User: One asparagine stands out on the surface I want to bind: a polar side chain in a loop, with a proline before it and a leucine, a proline and an alanine after it. The target is the glycohydrolase toxin TNT-related protein from Actinomycetes, possibly one domain of it, and the binder is a 93-residue minibinder.
Target sequence: DASAWLQKLGVPREYRKEALQSFQPGTVSLEVAGSAQYGLRFFGGGSEALGRYITPNLPATRSDLALPSVNTMERLAQFRITEGSEYISGRVGPNFGYPGGGIQYYVPDPNVLVRVE
Starting binder: DEDDDFYFEFYNSEGEDDEDDDDGDDEDFRERIHHLLWVINVFIQNILRLEEALKGGDKEDRKEFEFQLKLALKKLKKAKKKLKELIEEAEDQ

This is the structural model for those sequences.
Amino acid sequence: DASAWLQKLGVPREYRKEALQSFQPGTVSLEVAGSAQYGLRFFGGGSEALGRYITPNLPATRSDLALPSVNTMERLAQFRITEGSEYISGRVGPNFGYPGGGIQYYVPDPNVLVRVE
Amino acid sequence: DEDDDFYFEFYNSEGEDDEDDDDGDDEDFRERIHHLLWVINVFIQNILRLEEALKGGDKEDRKEFEFQLKLALKKLKKAKKKLKELIEEAEDQ
């Protein structure tokens, strides 16, 4: 149960609903980061480099990631998830008028993300 | 205001900590090299995926793929430069 996983991970109740709505139902899994767990994040404009949502691979279109227009996607950051950290993986749900369907990781504690590029 | 934002995160914050791990110089260097090689490999793989996607001919996404390819190539070049500088830094020790 994804909600129980988010509660275990310390996500406050109001943010659990937001996080679950960002994924397609039934596609989420709880993962543990290995020694080489990386992800990418597009940012720019109204979006900052550090955030809880990252994606493992390119190509990843705005439609795949269902990103809002305030994020210009003109810049890219790469993060490593600290080994041993738990995170949620799944398919991006519909949002902001986009269908989603890309793969995203939700990392509840951004302090475990180390920017590497 | 284009591509310098993360520079400050790496440039000065790493030198603040008073760590007692100096007997592991080779291991610290090897970790930094390993890290950069992983970054390089990630972007090489993503560049290959982007090139394959561009061959697929999806017109709606072509501009996005081309832009992401430019970003990935820039990141690869930057990572290769960092690797060269790290190796040169170690040789000067």
């Amino acid at each position: 149960d994804a909600s129980a996983w988010l509660q275990k991970l310390g996500v406050p109740r109001e943010y659990r609903k937001e996080a679950l709505q960002s994924f397609q139902p039934g596609t989420v899994s709880l993962e543990v980061a290995g020694s080489a767990q990386y992800g990418l994040r597009f940012f720019g404009g109204g979006s900052e480099a550090l955030g809880r949502y990252i994606t493992p691979n390119l190509p990843a279109t705005r439609s795949d990631l269902a990103l809002p227009s305030v994020n210009t996607m003109e810049r890219l950051a790469q993060f490593r998830i600290t080994e041993g950290s738990e995170y949620i993986s799944g398919r991006v749900g519909p949002n902001f008028g986009y269908p989603g369907g890309g793969i995203q990781y939700y990392v509840p504690d951004p302090n475990v993300l180390v920017r590497v590029e | 205001d284009e591509d310098d934002d993360f520079y400050f995160e790496f440039y000065n914050s790493e030198g603040e900590d008073d760590e007692d791990d100096d007997d592991g110089d080779d291991e610290d260097f090897r970790e930094r090299i390993h890290h950069l090689l992983w970054v390089i490999n990630v972007f090489i793989q993503n560049i290959l995926r982007l090139e394959e996607a561009l061959k697929g001919g999806d017109k709606e996404d072509r501009k996005e793929f081309e832009f992401q390819l430019k970003l990935a190539l820039k990141k690869l070049k930057k990572a290769k430069k960092k690797l060269k500088e790290l190796i040169e830094e170690a040789e000067d020790q």
How does the starting binder meet that asparagine and its surroundings?

Advisor: The asparagine is the target's N57. In the modelled complex, R49 on the binder's helix 2 hydrogen-bonds to it and also touches the target's L58. Next to R49, the binder's N46 and L50 cover L58, and L50 reaches P59 as well. Further along helix 2, W38, V39 and F43 lie against the target's strands, around Y38, L40 and Q78. Helix 3 supplies F65 and Q68 near the target's T61 and A60, and K75 and K82 near its E117. Whether a mutation helps, hurts or leaves binding alone is judged by computation, as are the structures; none of it is measured. Each design below starts from the best design so far.

User: Start with that arginine. Should I prioritize R49→F when choosing which binders to make?

Advisor: No, deprioritize it; predicted binding falls by a large margin. R49 had a hydrogen bond to the target's N57 and contact with L58. With F49 the model gives no trustworthy placement, so no new contacts can be read. A likely reason is that phenylalanine's side chain cannot hydrogen-bond to N57. The starting binder stays the best design so far.

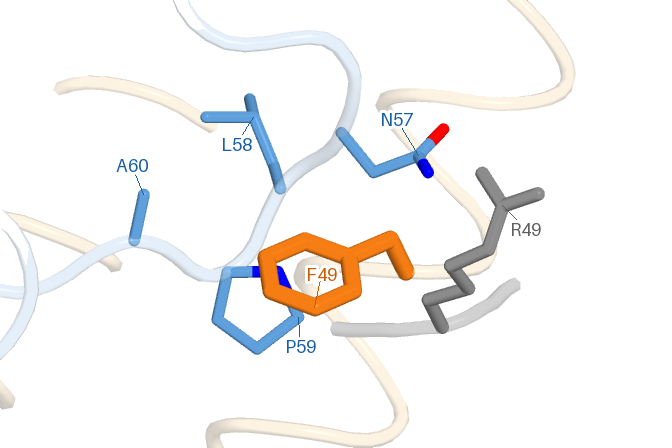
R49→F laid onto the earlier design's pose, with the old side chain gray, the new one orange and the target's N57, L58, P59 and A60 blue. In every panel, a dashed line is a polar contact in that particular model; the description keeps to bonds found in a majority of the models.

User: I'm deciding whether to order the E9→G/F65→Y/L71→K variant. Does it bind better or worse than the best design so far?

Advisor: Worse; binding is predicted to drop, and the starting binder is kept. Position 9, on helix 1, has no steady contact with the target before or after. On helix 3, Y65 still touches the target's P59 and T61, as F65 did. The clearest local change is at 71, where leucine rested against the target's F42 and lysine instead hydrogen-bonds to the backbone of E74. Giving up a nonpolar contact for a charged side chain may cost something here, but the whole pose shifts and the three mutations are not separated.

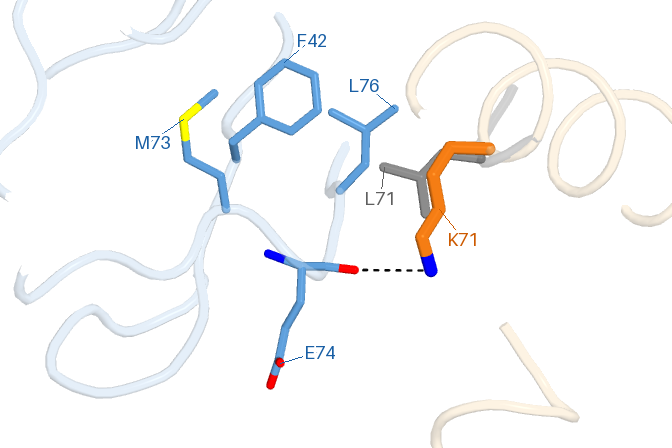
L71→K beside the target's F42, M73, E74 and L76.

User: Does W38→F/K75→Y/K82→I strengthen how the binder holds onto the target?

Advisor: No, binding is predicted to get much weaker, so this design is not carried forward. On helix 2, F38 still covers the target's A36 and Y38, just as W38 did. On helix 3, Y75 keeps the hydrogen bond to the backbone of L76 but loses K75's contact with E117. K82 had a salt bridge with E117, and I82 only grazes that residue. Removing two positive charges near the acidic E117 is a plausible cause, though K75 also sat close to the target's like-charged R115. The pose moves too, and the design alone cannot say which mutation matters most.

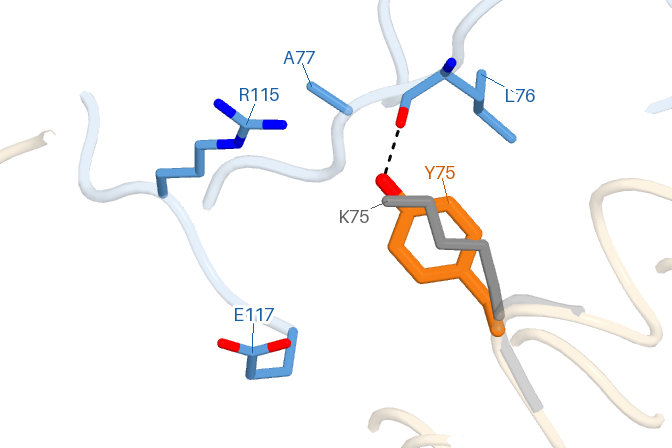
K75→Y near the target's L76, A77, R115 and E117.

User: Is D5→L/F10→H/R49→F a gain-of-affinity combination?

Advisor: No, it is predicted to reduce affinity, and the starting binder remains the best design so far. Neither D5, in a loop, nor F10, on helix 1, has a steady target contact, and their replacements don't either. F49 now has a readable position against the target's N57, but the hydrogen bond and the contact with L58 are gone. That fits the idea that this spot needs a polar partner. The pose shifts and the binder's V42 gains contact with the target's Q78. The contacts don't explain why the predicted loss is smaller than for R49→F alone.

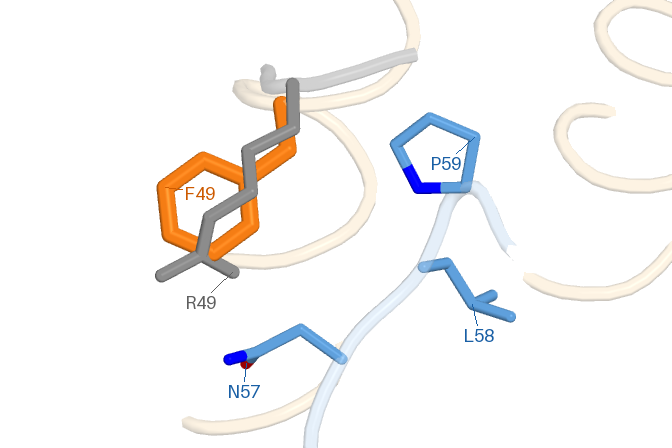
R49→F in the combined design, near the target's N57, L58 and P59.

User: Should I prioritize W38→F by itself?

Advisor: No particular reason; predicted binding is about the same, and W38 stays. Both side chains rest on the target's A36 and Y38. Phenylalanine is smaller than tryptophan but still aromatic, which may be enough for this patch. The result also makes W38→F an unlikely main cause of the large loss in the earlier triple mutant, which leaves K75→Y and K82→I as the likelier sources, together or singly.

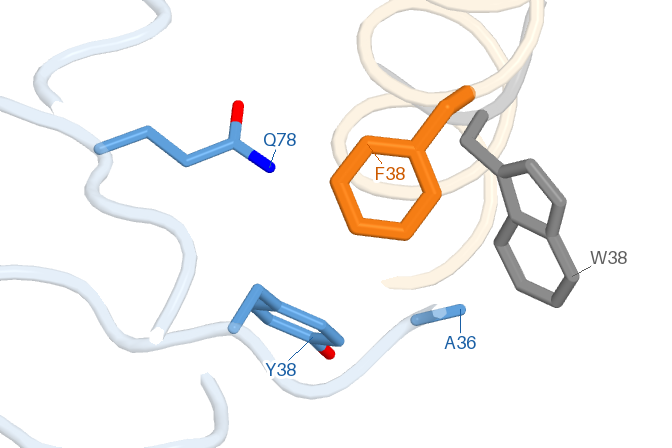
W38→F over the target's A36 and Y38, with Q78 nearby.

User: I'm deciding whether to order the F10→Y variant. Is it better or worse than the best design so far?

Advisor: Neither; it is predicted to bind about the same, and the starting binder is retained. Position 10 lies on helix 1 and has no steady target contact with either residue, so the added hydroxyl has nothing on the target to meet. Elsewhere, the binder's D4 gains a salt bridge with the target's R75, while L71 loses its contact with F42. Those changes may offset each other, but the contacts don't settle it.

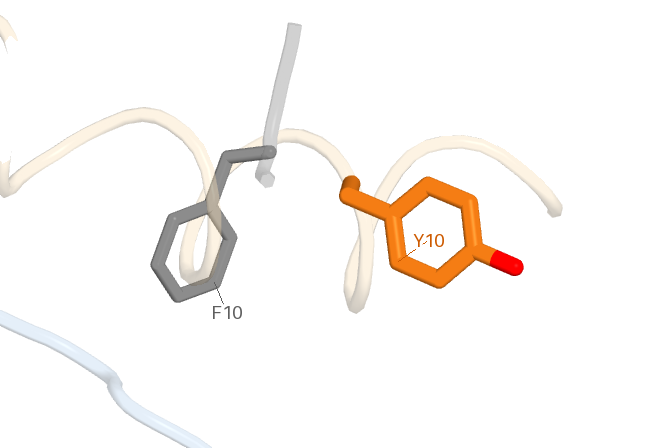
F10→Y with the old binder laid onto the new pose, where no target residue is close enough to be drawn.

User: Does R49→L strengthen the hold on the target?

Advisor: No, binding is predicted to get weaker, and R49 is kept. Leucine is nonpolar like phenylalanine but has no ring. It only brushes the target's L58 and P59, and the hydrogen bond to N57 disappears as the pose shifts. Losing that polar interaction is the simplest explanation, and it agrees with both designs carrying F49.

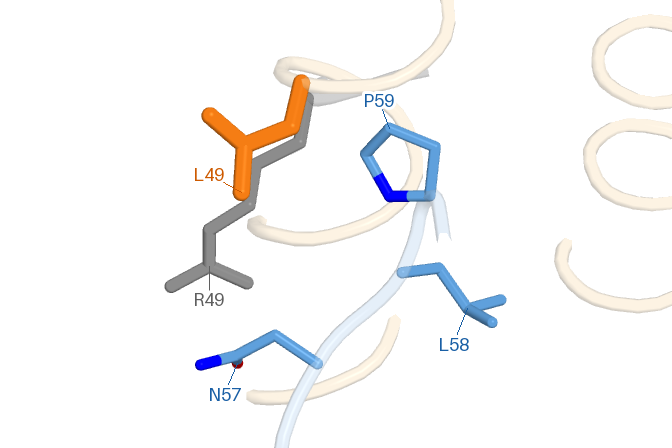
R49→L near the target's N57, L58 and P59.

User: Is V39→G/V42→I/A79→E a gain-of-affinity combination?

Advisor: Yes, affinity is predicted to improve, and this becomes the best design so far. On helix 2, V39 had side-chain contact with the target's Q78 and V116; G39 instead makes a hydrogen bond to Q78 through its own backbone. I42 now touches the target's Y38, where V42 had only grazed Q78. On helix 3, E79 rests against V116, where A79 had just skimmed E117. The pose shifts, and the binder's H35 gains hydrogen bonds to the target's Y38 and R80, while K75 loses its bond to the backbone of L76. Glycine's small size may let the helix backbone come closer, but the gain belongs to the three mutations together.

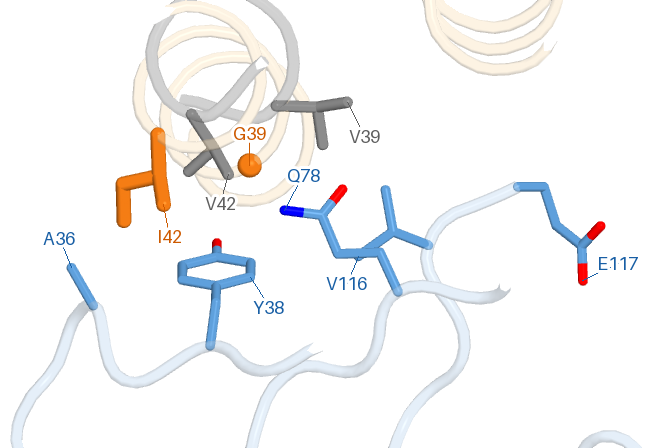
V39→G and V42→I near the target's A36, Y38, Q78, V116 and E117.

User: From that new design, should I prioritize L50→F?

Advisor: No, deprioritize it; predicted binding falls by a large margin, and L50 stays. L50, on helix 2, covers the target's L58 and P59. F50 has no reliable modelled position, so its contacts can't be described. Both side chains are nonpolar, so size is the likelier problem: the bulkier ring may not fit here.

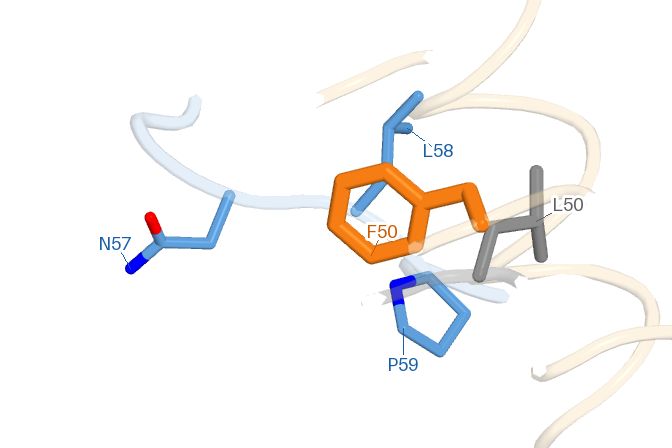
L50→F laid onto the earlier design's pose, near the target's N57, L58 and P59.

User: I'm deciding whether to order the I42→F variant. Better or worse than the best design so far?

Advisor: About the same, by prediction, so I42 is kept. The binder's I42 touches the target's Y38. F42 reaches further, to Y38, G39, L40, P56 and Q78 on the target. As the pose shifts, though, the binder's K75 loses contact with A77 and Q78, swaps its hydrogen bond from the backbone of V116 to that of L76, and ends up near the like-charged R115. The larger ring's extra contact may be offset by those changes.

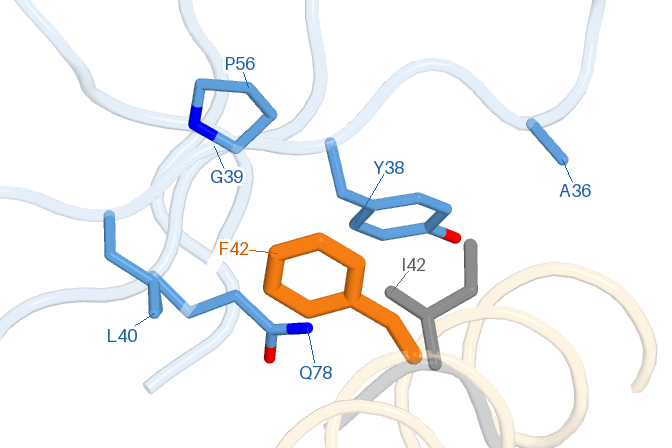
I42→F among the target's A36, Y38, G39, L40, P56 and Q78.

User: Does D61→G, in the loop before helix 3, strengthen the binder's hold?

Advisor: No, binding is predicted to weaken, and D61 remains. The binder's D61 touches the target's T61, and G61 has no steady target contact. Glycine has no side chain to reach across, which probably accounts for at least part of the loss. The pose also shifts, and K75 loses its contact with the target's Q78 and again sits near R115.

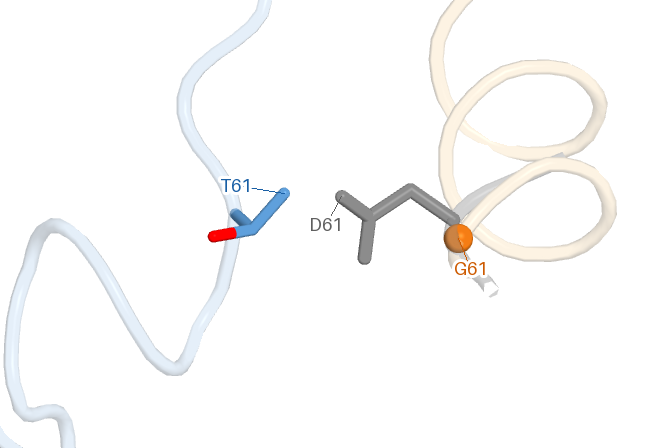
D61→G in the binder, opposite the target's T61.

User: Is F43→L a gain-of-affinity substitution?

Advisor: Yes, affinity is predicted to improve, and L43 joins G39, I42 and E79 in the best design so far. F43, on helix 2, lay against the target's L40, L76 and Q78. L43 is smaller and only skims L40 and Q78, while the binder's K75 loses contact with A77 and Q78. The contacts don't explain this gain, since they mostly shrink. The pose shifts, and less crowding from the smaller side chain is possible but not shown.

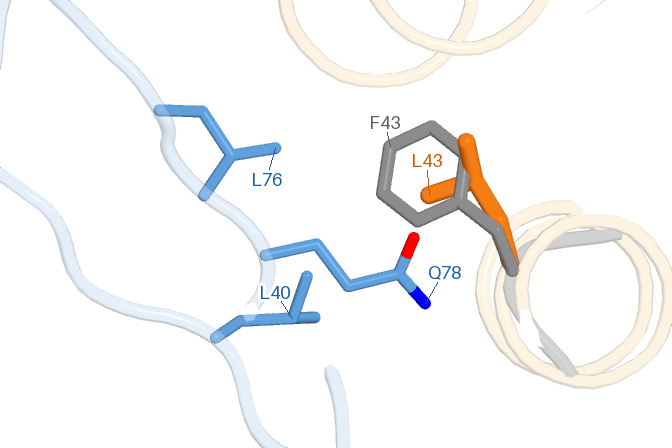
F43→L near the target's L40, L76 and Q78.

User: With L43 in place, should I prioritize Q68→N?

Advisor: No particular reason; predicted binding is about unchanged, and Q68 is kept. On helix 3, both residues touch the target's F42 and hydrogen-bond to the backbone of A60. They carry the same amide group, with asparagine one carbon shorter, so a similar result makes sense. The pose shifts, with R49 picking up contact with the target's P59.

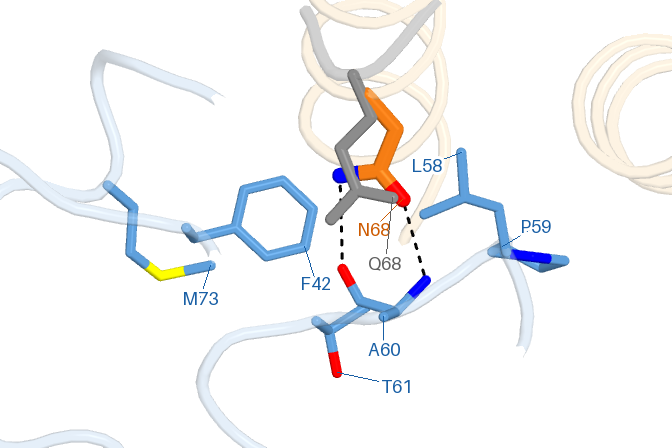
Q68→N near the target's F42, L58, P59, A60, T61 and M73.

User: I'm deciding whether to order the G39→F/N46→F/F67→N variant. Does it bind better or worse?

Advisor: Much worse, by prediction, so the best design so far is unchanged. G39 makes its backbone hydrogen bond to the target's Q78, N46 hydrogen-bonds to the backbone of L58 and touches N57, and F67 rests on E74. None of the three replacements has a dependable modelled position. Large rings at 39 and 46 could crowd the surface, but the combination doesn't show which mutation does the damage.

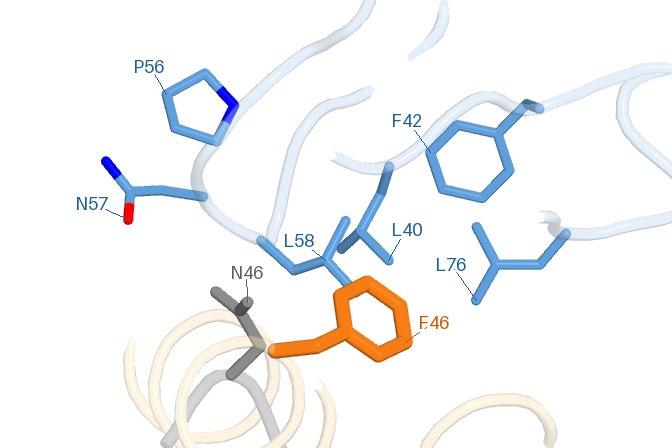
N46→F laid onto the earlier design's pose, near the target's L40, F42, P56, N57, L58 and L76.

User: Does D4→L/H35→M/N46→I strengthen how the binder holds on?

Advisor: No, binding is predicted to get far weaker, and all three original residues stay. L4 loses D4's faint contact with the target's R75. M35 still touches R80 and adds V114 and V116, but the backbone hydrogen bond to Y38 is gone. I46 touches L40 and L58, yet loses N57 and the hydrogen bond to L58's backbone. W38 even gains neighbors. So added nonpolar contact doesn't rescue this design, perhaps because it gives up polar interactions, though the mutations are not tested apart.

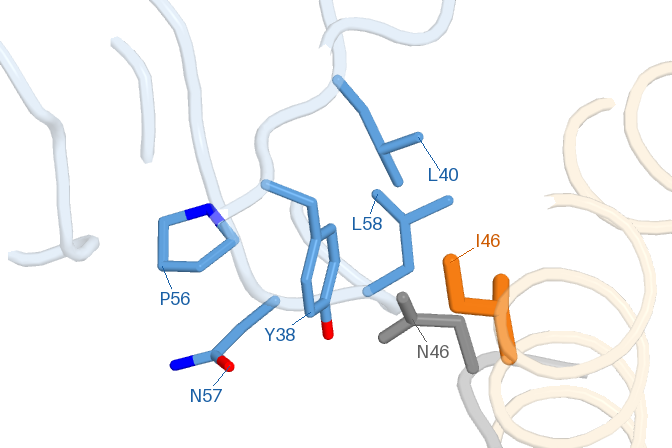
N46→I near the target's Y38, L40, P56, N57 and L58.

User: Is L36→Y a gain-of-affinity substitution?

Advisor: No, affinity is predicted to stay about the same, and L36 is retained. On helix 2, L36 only grazes the target's V116, while Y36 lies against V116 and E117. The larger aromatic side chain finds more to touch, but the pose shifts and the added contact brings no predicted gain.

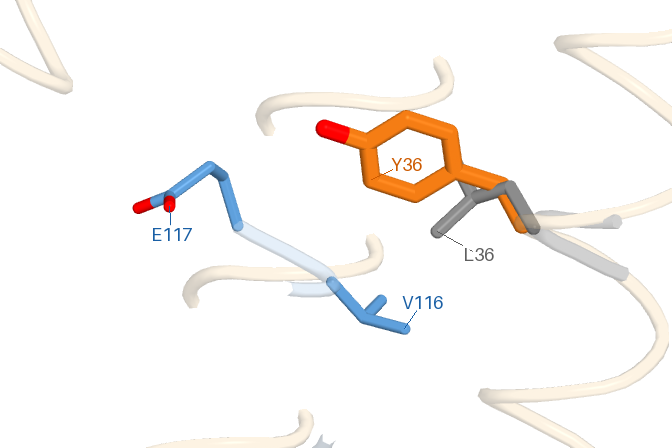
L36→Y near the target's V116 and E117.

User: Should I prioritize G39→S?

Advisor: No particular reason; predicted binding is essentially unchanged, and G39 stays. S39 keeps the backbone hydrogen bond to the target's Q78 and adds side-chain contact with Y38 and V116. Serine is still small, which may be why it is tolerated.

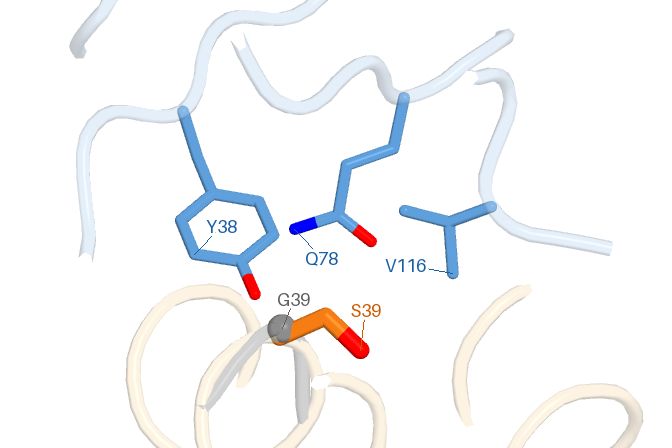
G39→S near the target's Y38, Q78 and V116.

User: I'm deciding whether to order the L36→Y/W38→N/K75→L variant. Better or worse than the best design so far?

Advisor: Neither; predicted binding is about the same, and it is not carried forward. Y36 again touches V116 and E117, now with a hydrogen bond to E117's backbone. N38 still reaches the target's A36 and Y38. L75 gives up K75's hydrogen bond to the backbone of V116 and touches L76 and A77 instead. Gains and losses may balance, but the combination can hide opposing effects.

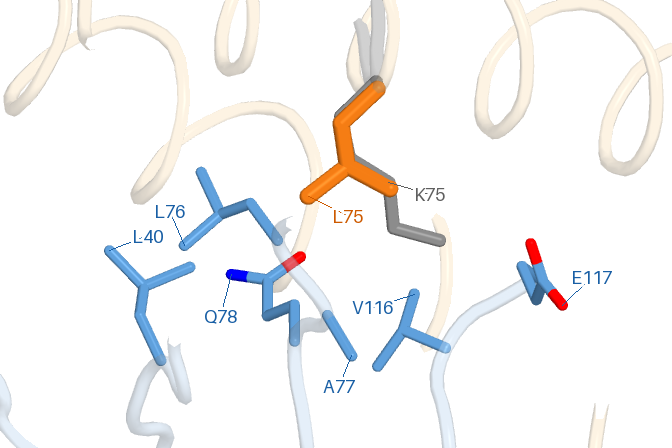
K75→L near the target's L40, L76, A77, Q78, V116 and E117.

User: So which design is best overall?

Advisor: The one carrying V39→G/V42→I/A79→E and then F43→L. It is predicted to bind far better than the starting binder, with a confidently modelled interface.
Final binder: DEDDDFYFEFYNSEGEDDEDDDDGDDEDFRERIHHLLWGINILIQNILRLEEALKGGDKEDRKEFEFQLKLALKKLKKEKKKLKELIEEAEDQ

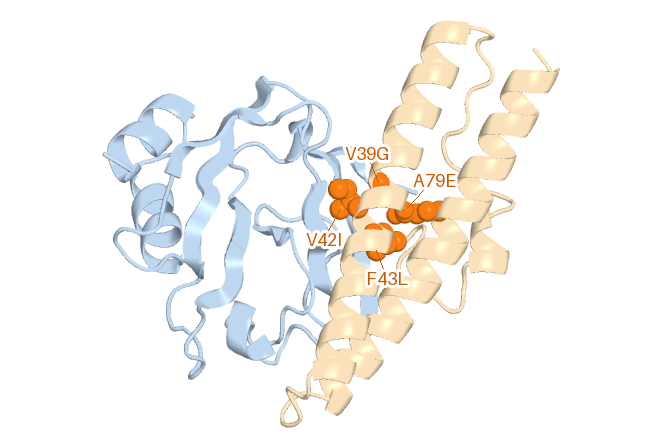
The whole final complex, with the target pale blue, the binder pale orange and the side chains that differ from the start shown as orange spheres.

User: What does this target want from a binder?

Advisor: Around the target's N57, L58 and P59, the predictions favor arginine at binder position 49, where leucine and phenylalanine both lose, and leucine at 50, where phenylalanine loses heavily. They also favor keeping D61 near the target's T61 rather than glycine. N46 looks worth keeping for its hydrogen bond to L58's backbone, but its nonpolar replacements were only tried alongside other mutations.

Against the strands, position 39 suits a small residue: glycine and serine are predicted to be about equivalent, and phenylalanine appears only in a failing combination. Leucine is favored over phenylalanine at 43, for reasons the contacts leave open. Position 42 accepts isoleucine or phenylalanine, 38 accepts tryptophan or phenylalanine, 36 accepts leucine or tyrosine, and 68 accepts glutamine or asparagine.

Near the acidic E117, positive charge on helix 3 seems sensible, but the evidence is mixed: losing K75 and K82 together accompanies a large predicted drop, while K75→L is tolerated in another combination. L71 is likewise a cautious keep. The main things to avoid are nonpolar side chains at 49, extra bulk at 50, and the assumption that more contact always brings stronger predicted binding.